Client: The target is CsgC, a curli assembly protein from Sphingomonadaceae, and the binder is a nanobody.

Target sequence: MGAMRWMILPLAILSGATPMHAKPKPARPVEAVLTPQGDMDVLTVRGLSPVAVTGSYALRVISGAHAGNQAVQRGRVHLAANQPATFVTLRLTQFQSAELTVQIDGQPGYDQRVTPAR

Starting nanobody: EVQLVESGGGLVQAGDSLRLSCTASGRTISGFSVAWFRQAPGKEREFVSVIFRSNGDTDYADSVRGRFSISADSAKNTVYLQMNSLKPEDTAVYYCAVTPFDIIEGASNPNLYSHWGQGTQVTVSS

Co-folded model of the target and the binder:
Amino acid sequence: MGAMRWMILPLAILSGATPMHAKPKPARPVEAVLTPQGDMDVLTVRGLSPVAVTGSYALRVISGAHAGNQAVQRGRVHLAANQPATFVTLRLTQFQSAELTVQIDGQPGYDQRVTPAR
Amino acid sequence: EVQLVESGGGLVQAGDSLRLSCTASGRTISGFSVAWFRQAPGKEREFVSVIFRSNGDTDYADSVRGRFSISADSAKNTVYLQMNSLKPEDTAVYYCAVTPFDIIEGASNPNLYSHWGQGTQVTVSS
Repeated sequence: MGAMRWMILPLAILSGATPMHAKPKPARPVEAVLTPQGDMDVLTVRGLSPVAVTGSYALRVISGAHAGNQAVQRGRVHLAANQPATFVTLRLTQFQSAELTVQIDGQPGYDQRVTPAR
Repeated sequence: EVQLVESGGGLVQAGDSLRLSCTASGRTISGFSVAWFRQAPGKEREFVSVIFRSNGDTDYADSVRGRFSISADSAKNTVYLQMNSLKPEDTAVYYCAVTPFDIIEGASNPNLYSHWGQGTQVTVSS
């Protein structure tokens, strides 16, 4: 584990201390980020992982005033260790919500829902 | 539901101009951002140009910037690619593709486009 500098100093002292065990963090290397821009929204799907990963994502976007103004954007995930990537950046009018679904190879999938702060 | 047909390809000589058309049916083309891609024999499909639905802004691959121009005619439900100063390396099948989004980053990724035409051949001889 490379994060030891954030944990207990090597004051090895002490036999009474509970051992620090570094658990694997739940990996969510791909996320959607929403940035308001006036009456429009900018939605970015980006990735960063401490280890190389592959997988896929699907982004379902609902915009506009009418039902049926939805579309799905799909992409492949290929992240090198510690190299940030942007997979897509969308400019959306009348944004209502989005759901990002991510599948990283060898891991359980996860979802992220994004709504405007208005 | 939206169907796209490219036309205007042909055989031309280096230095010539050619205008491609992408005509939509089933839906109005103004509801989409429209891109042109091209694929040369033995190569992957590559981005050429895009016109964004939100504001009509355009973007181009570096290899065609200054020579190609993308435009739209909503009354004819058509997007054009004006290709000037053609070179032999412009030889390819040209495809139009659409997406209901403005893709600010990643527009060069063909997997982000939902509908495609069947393509039109452009051949530029030296």

Consultant: Every structure and effect here is computed, by comparing predicted interfaces, rather than measured.

Client: Numbering sequentially along each chain, what happens when the nanobody takes F52N in CDR2, with I104L and G106P in CDR3?

Consultant: This mutant is predicted to bind worse. Neither it nor the starting nanobody settles into a reliable position on the target, so there are no contacts to compare, and the three effects cannot be separated. The starting sequence remains the working design.

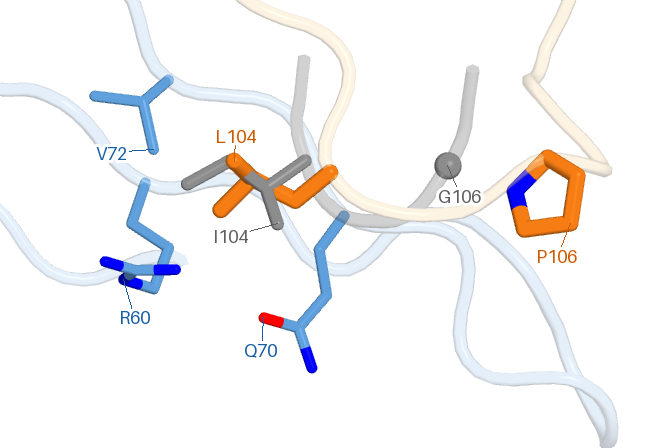
I104L and G106P near target R60, Q70 and V72, with the old binder laid onto the new pose, old side chains in gray, new ones in orange and target residues in blue. These views use one predicted model apiece and draw its polar contacts as dashes; a bond that most other predictions lack is treated as absent in the text.

Client: What about F101M, in CDR3?

Consultant: Predicted binding is reduced. Methionine keeps the position hydrophobic while trading a flat ring for a flexible chain, but the placement is still uncertain, so contacts offer no explanation. F101 stays.

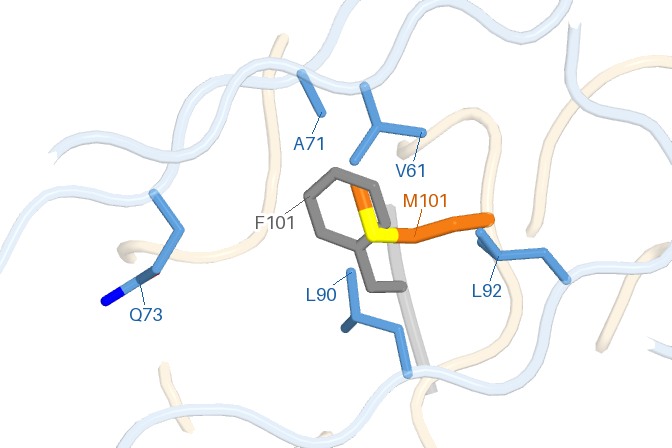
F101M with target V61, A71, Q73, L90 and L92.

Client: And D102I, I103V and G106I together, in the same loop?

Consultant: That combination is predicted to bind worse and is set aside. It removes a negative charge, shortens one side chain and restricts a flexible glycine position. Without a dependable model of the complex, I cannot say which matters.

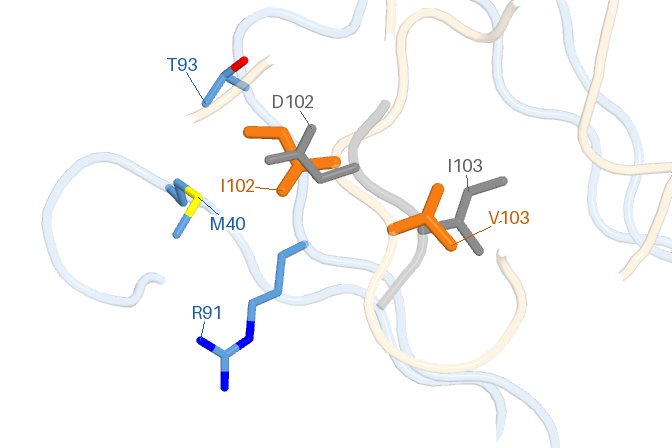
D102I and I103V near target M40, R91 and T93, with the old binder laid onto the new pose.

Client: How does F101Y fare?

Consultant: Predicted binding falls, so phenylalanine is retained. Tyrosine preserves the ring and adds only a hydroxyl, but the binding mode remains too uncertain to tell what that group meets.

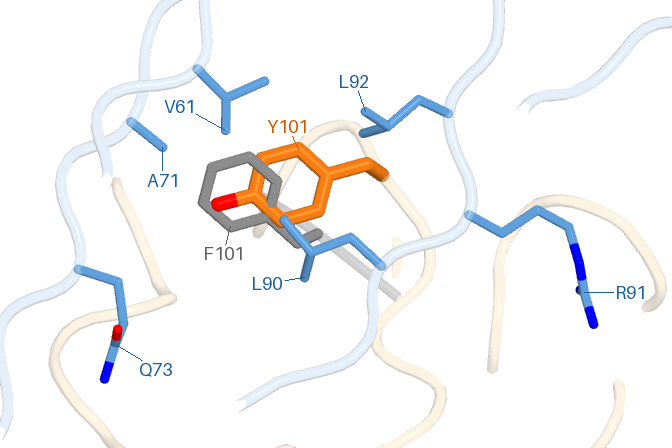
F101Y with target V61, A71, Q73, L90, R91 and L92.

Client: What does I103N do?

Consultant: It is predicted to bind worse, and is dropped. A hydrophobic CDR3 side chain becomes a polar amide, again with no trustworthy contacts on either side of the comparison.

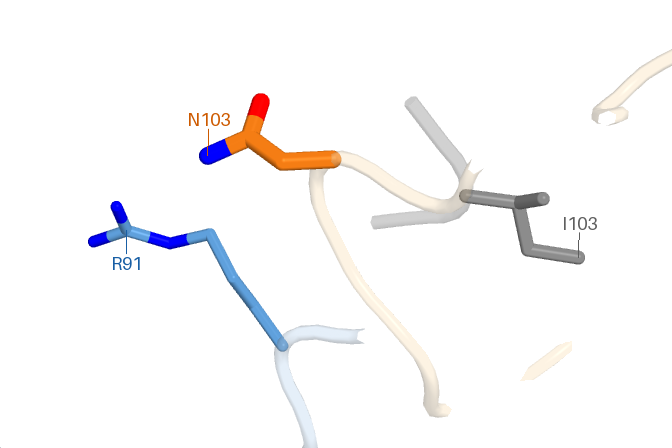
I103N near target R91, with the old binder laid onto the new pose.

Client: And T99K, near the beginning of CDR3?

Consultant: Predicted binding is reduced. A long, positively charged side chain replaces a small neutral one, and the nanobody still finds no definite site. The working design is still the starting sequence.

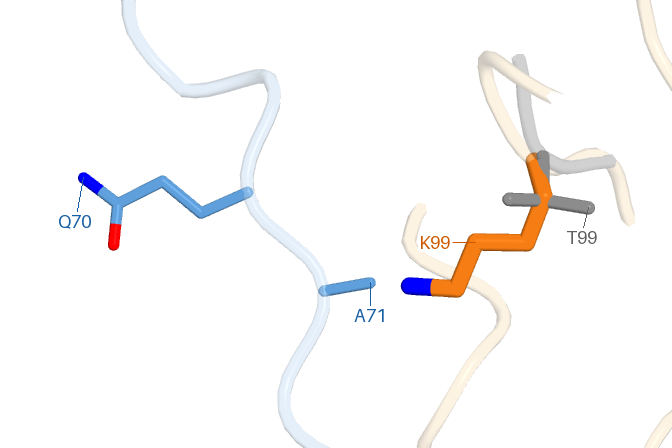
T99K near target Q70 and A71, with the old binder laid onto the new pose.

Client: What about N111D, farther along CDR3?

Consultant: This mutant is predicted to bind better and becomes the working design. The complex now has a credible arrangement, in which binder D111 forms a salt bridge with target R76. Aspartate is nearly the same shape as asparagine, so the likely benefit is its negative charge, which complements the arginine.

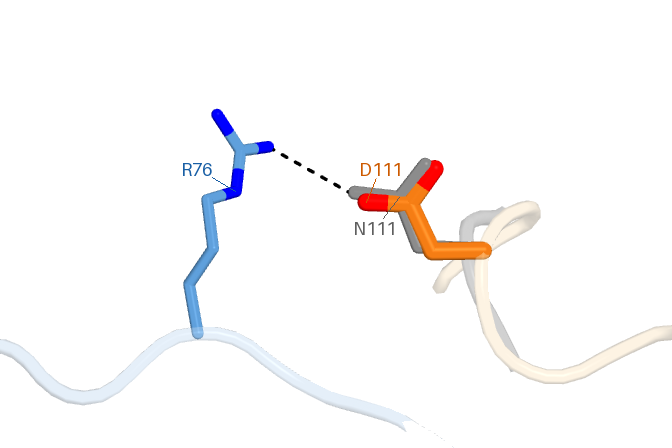
N111D with target R76.

Client: On that background, what does D102E do?

Consultant: Predicted binding is reduced, so D102 stays. The binder's aspartate holds target R91 in two ways, through a salt bridge and a hydrogen bond between their backbones. Glutamate keeps the charge but is one carbon longer, and the nanobody's placement becomes uncertain. Conserving the charge is apparently not enough in this setting.

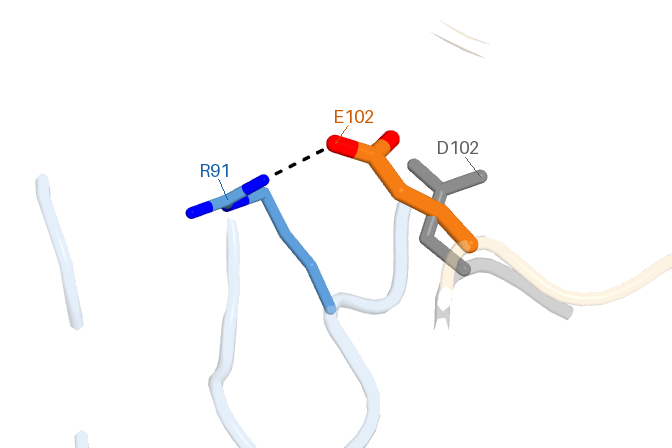
D102E with target R91.

Client: And S54A, in CDR2?

Consultant: It is predicted to bind worse and is not kept. Binder S54 makes a hydrogen bond to that same target R91. Alanine lacks the hydroxyl, and the complex is no longer well defined, which suggests that this bond helps steady the working design.

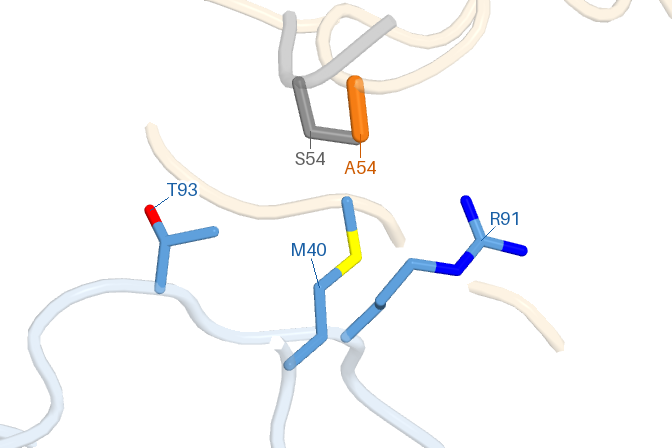
S54A with target M40, R91 and T93.

Client: What happens with F101V?

Consultant: Predicted binding is essentially unchanged. The binder's phenylalanine lies against target V61, A71, Q73 and L90, a largely hydrophobic patch spread over neighboring strands. The smaller valine rests against target L92 instead, and the salt bridge from binder D111 to target R76 disappears. The contacts do not explain why these losses cost so little. With no gain, the working design keeps F101.

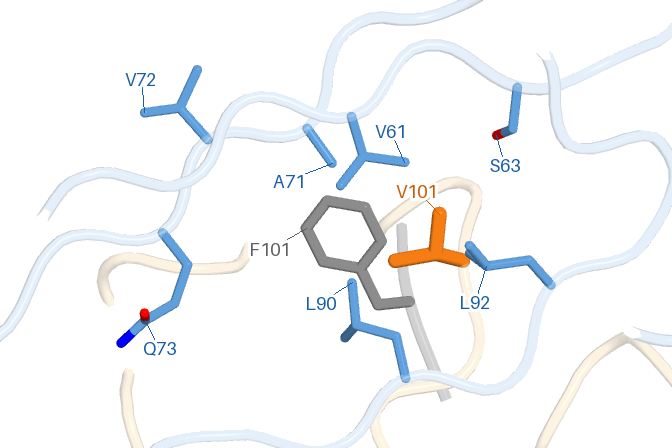
F101V with target V61, A71, Q73, L90 and L92.

Client: Suppose F52R in CDR2 comes together with D102E and E105I in CDR3?

Consultant: Predicted binding is improved, and all three are carried forward. Binder F52 only grazes target R91, and the arginine replacing it has no consistent partner on the target. Binder E102 keeps the backbone hydrogen bond and salt bridge to R91 and also lies against that residue. Binder I105 gives up one hydrogen bond that glutamate makes to target T89, but retains the backbone bond to it and the packing against target T86 and T89. Threonines carry methyl groups, so that surface may suit isoleucine. Meanwhile, the bridge from binder D111 to target R76 is lost.

No single substitution can take the credit. D102E alone is predicted to weaken binding, so either its effect depends on its companions or they outweigh it.

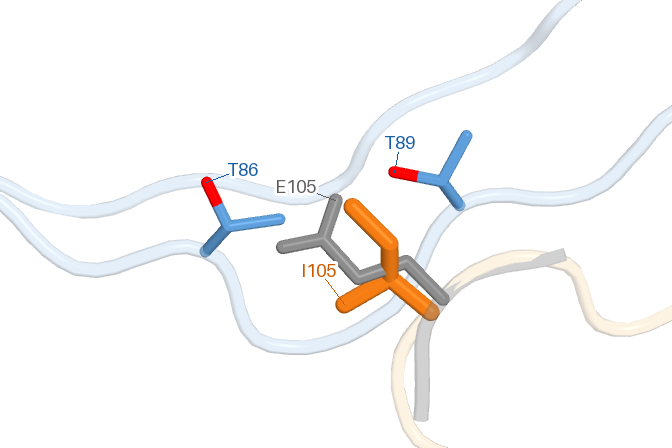
E105I with target T86 and T89.

Client: What about I104Q, in the middle of that stretch?

Consultant: This mutant is predicted to bind much worse, and I104 stays. The binder's isoleucine makes a backbone hydrogen bond with target T89 and nestles against T89 and R91. Together with the backbone bonds from binder positions 102 and 105, this suggests that CDR3 runs alongside a target strand as if extending the sheet. With glutamine, no reliable arrangement survives. Its longer, flexible side chain may fit poorly here, though the model does not show how.

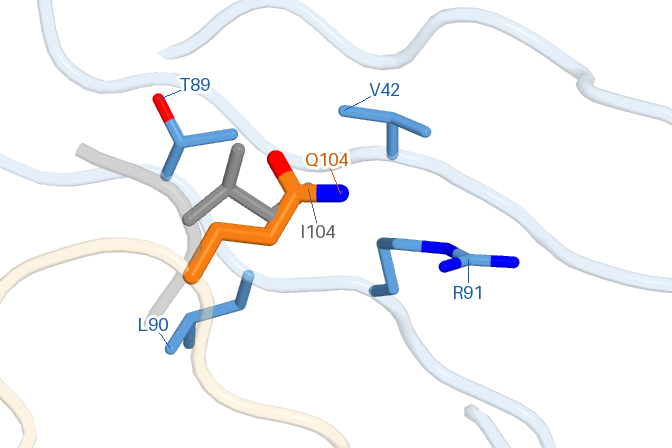
I104Q with target V42, T89, L90 and R91.

Client: And F101W, E102D and G106P in combination?

Consultant: Predicted binding drops sharply, so none is adopted. In the working design, binder F101 contacts target V61, A71, L90 and L92, binder E102 holds target R91, and binder G106 just brushes target F87. The mutant cannot be placed with any certainty. Tryptophan might crowd the patch, aspartate has less reach, and proline could distort the loop, but these possibilities cannot be told apart.

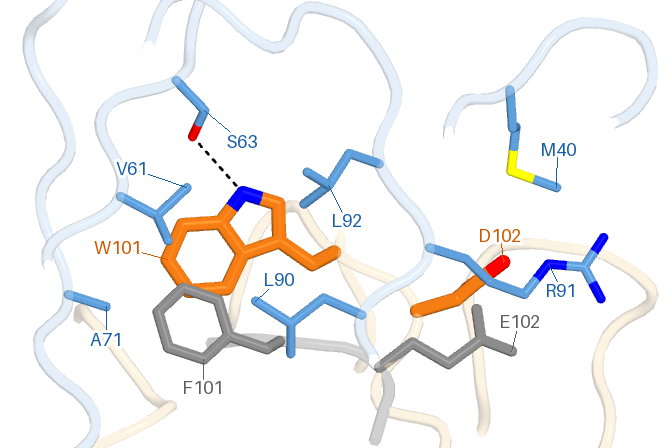
F101W and E102D with target V61, A71, L90, R91 and L92.

Client: What does F101I do by itself?

Consultant: It is predicted to bind far worse, and phenylalanine stays. The ring's contacts with target V61, A71, L90 and L92 give way to an unresolved complex, so being hydrophobic does not seem sufficient. Yet valine, also branched and nonaromatic, is tolerated in an earlier working design. The dependence on the ring may vary with the surrounding sequence; contacts alone do not settle it.

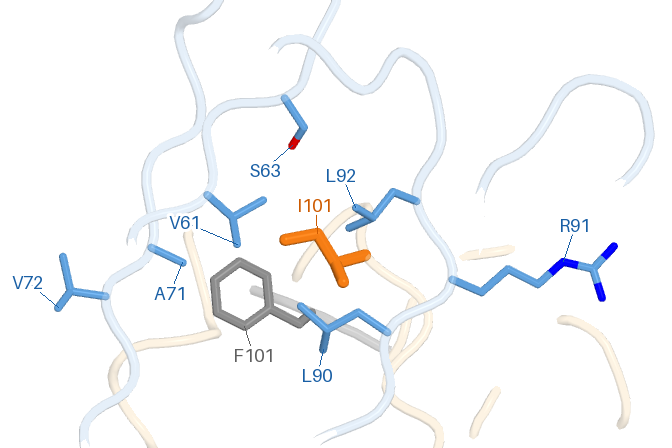
F101I with target V61, A71, L90 and L92.

Client: How about L112S, toward the end of CDR3?

Consultant: Predicted binding is improved, and serine joins the working design. Binder L112 leans on target Q73 and V88, whereas S112 forms a hydrogen bond with Q73. Next door, binder D111 gains a backbone hydrogen bond with target R74 and sits against it. A plausible reading is that the small polar side chain suits the glutamine and lets this part of the loop approach the strand more closely.

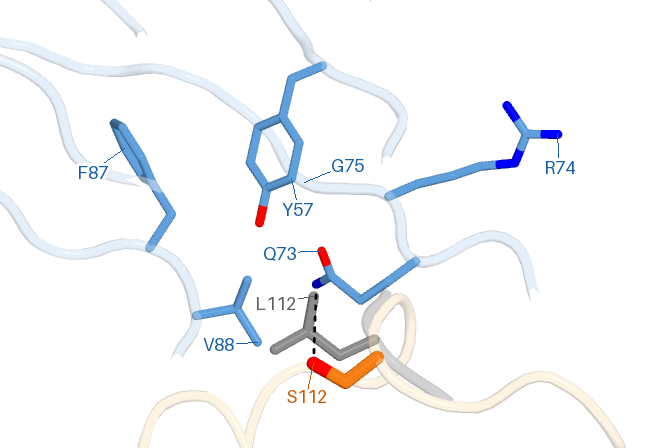
L112S with target Q73, R74 and V88.

Client: And T99I?

Consultant: This mutant is predicted to bind much better, so it becomes the working design. Binder T99 makes only slight contact with target A71, while isoleucine fits against both A71 and Q73. Other contacts appear too: binder F101 reaches target N69 and Q70, and binder I103 meets target V88. Isoleucine keeps threonine's branched shape but is larger and entirely nonpolar, so it probably fills a gap and seats the loop more snugly. The poorer prediction for lysine is consistent with that, although it comes from the starting sequence.

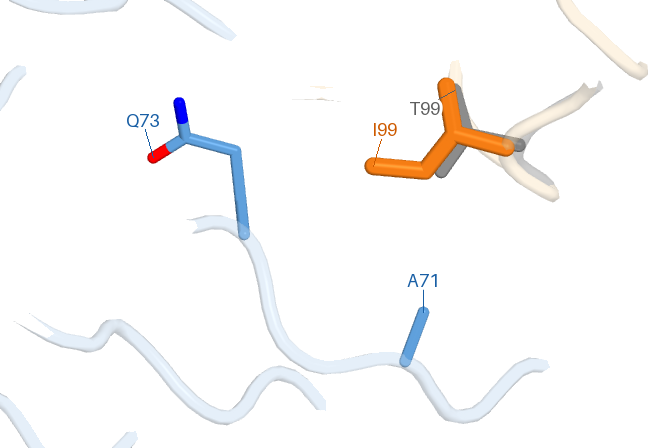
T99I with target A71 and Q73.

Client: What about I104N?

Consultant: Predicted binding stays about the same, so the working design retains isoleucine. Binder N104 loses the packing against target T89 and R91 but preserves the backbone hydrogen bond with T89, and binder I105 gains a further hydrogen bond involving the backbone to that threonine. Backbone pairing may therefore matter more here than a hydrophobic side chain. The contrast with glutamine could reflect asparagine's shorter length, or a working design that now has more support elsewhere.

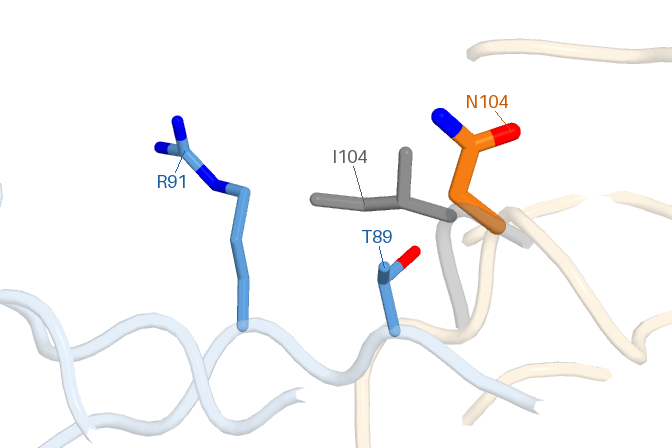
I104N with target T89 and R91.

Client: Which design comes out best overall?

Consultant: The one carrying F52R, T99I, D102E, E105I, N111D and L112S. It is predicted to bind far better than the starting nanobody, with a confidently modelled interface.

Final nanobody: EVQLVESGGGLVQAGDSLRLSCTASGRTISGFSVAWFRQAPGKEREFVSVIRRSNGDTDYADSVRGRFSISADSAKNTVYLQMNSLKPEDTAVYYCAVIPFEIIIGASNPDSYSHWGQGTQVTVSS

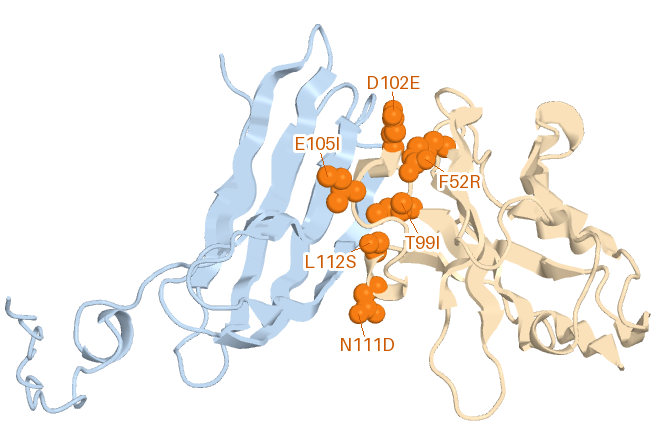
The whole final complex, with the target in pale blue, the binder in pale orange and side chains that differ from the start as orange spheres.

Client: So what does this target want from a binder?

Consultant: The predictions favor a CDR3 that pairs with the target's strands and covers the hydrophobic patch across them. Binder positions 102, 104 and 105 supply backbone hydrogen bonds to target R91 and T89, with an acidic side chain at 102 to meet the arginine. Isoleucine works at 104 and 105, and asparagine is tolerated at 104.

For the patch, they favor isoleucine at binder position 99 against target A71 and Q73, and phenylalanine at 101 spanning target V61, A71, L90 and L92. Binder P100 adds contact with target N69 and A71, and binder I103 with target V88 and L90.

Around the edges, polar groups are favored. Binder S112 hydrogen-bonds to target Q73, and binder R27 in CDR1 to target G68 and N69. Aspartate is preferred to asparagine at binder position 111, though it ends up paired with the backbone of target R74, without its initial salt bridge.

The predictions argue against lysine at binder position 99, asparagine at 103, glutamine at 104 and removing the hydroxyl at 54. They also discourage replacing F101, where no alternative improves predicted binding. Each preference comes from a particular background, and even a conservative swap such as D102E needs judging alongside the rest of the sequence.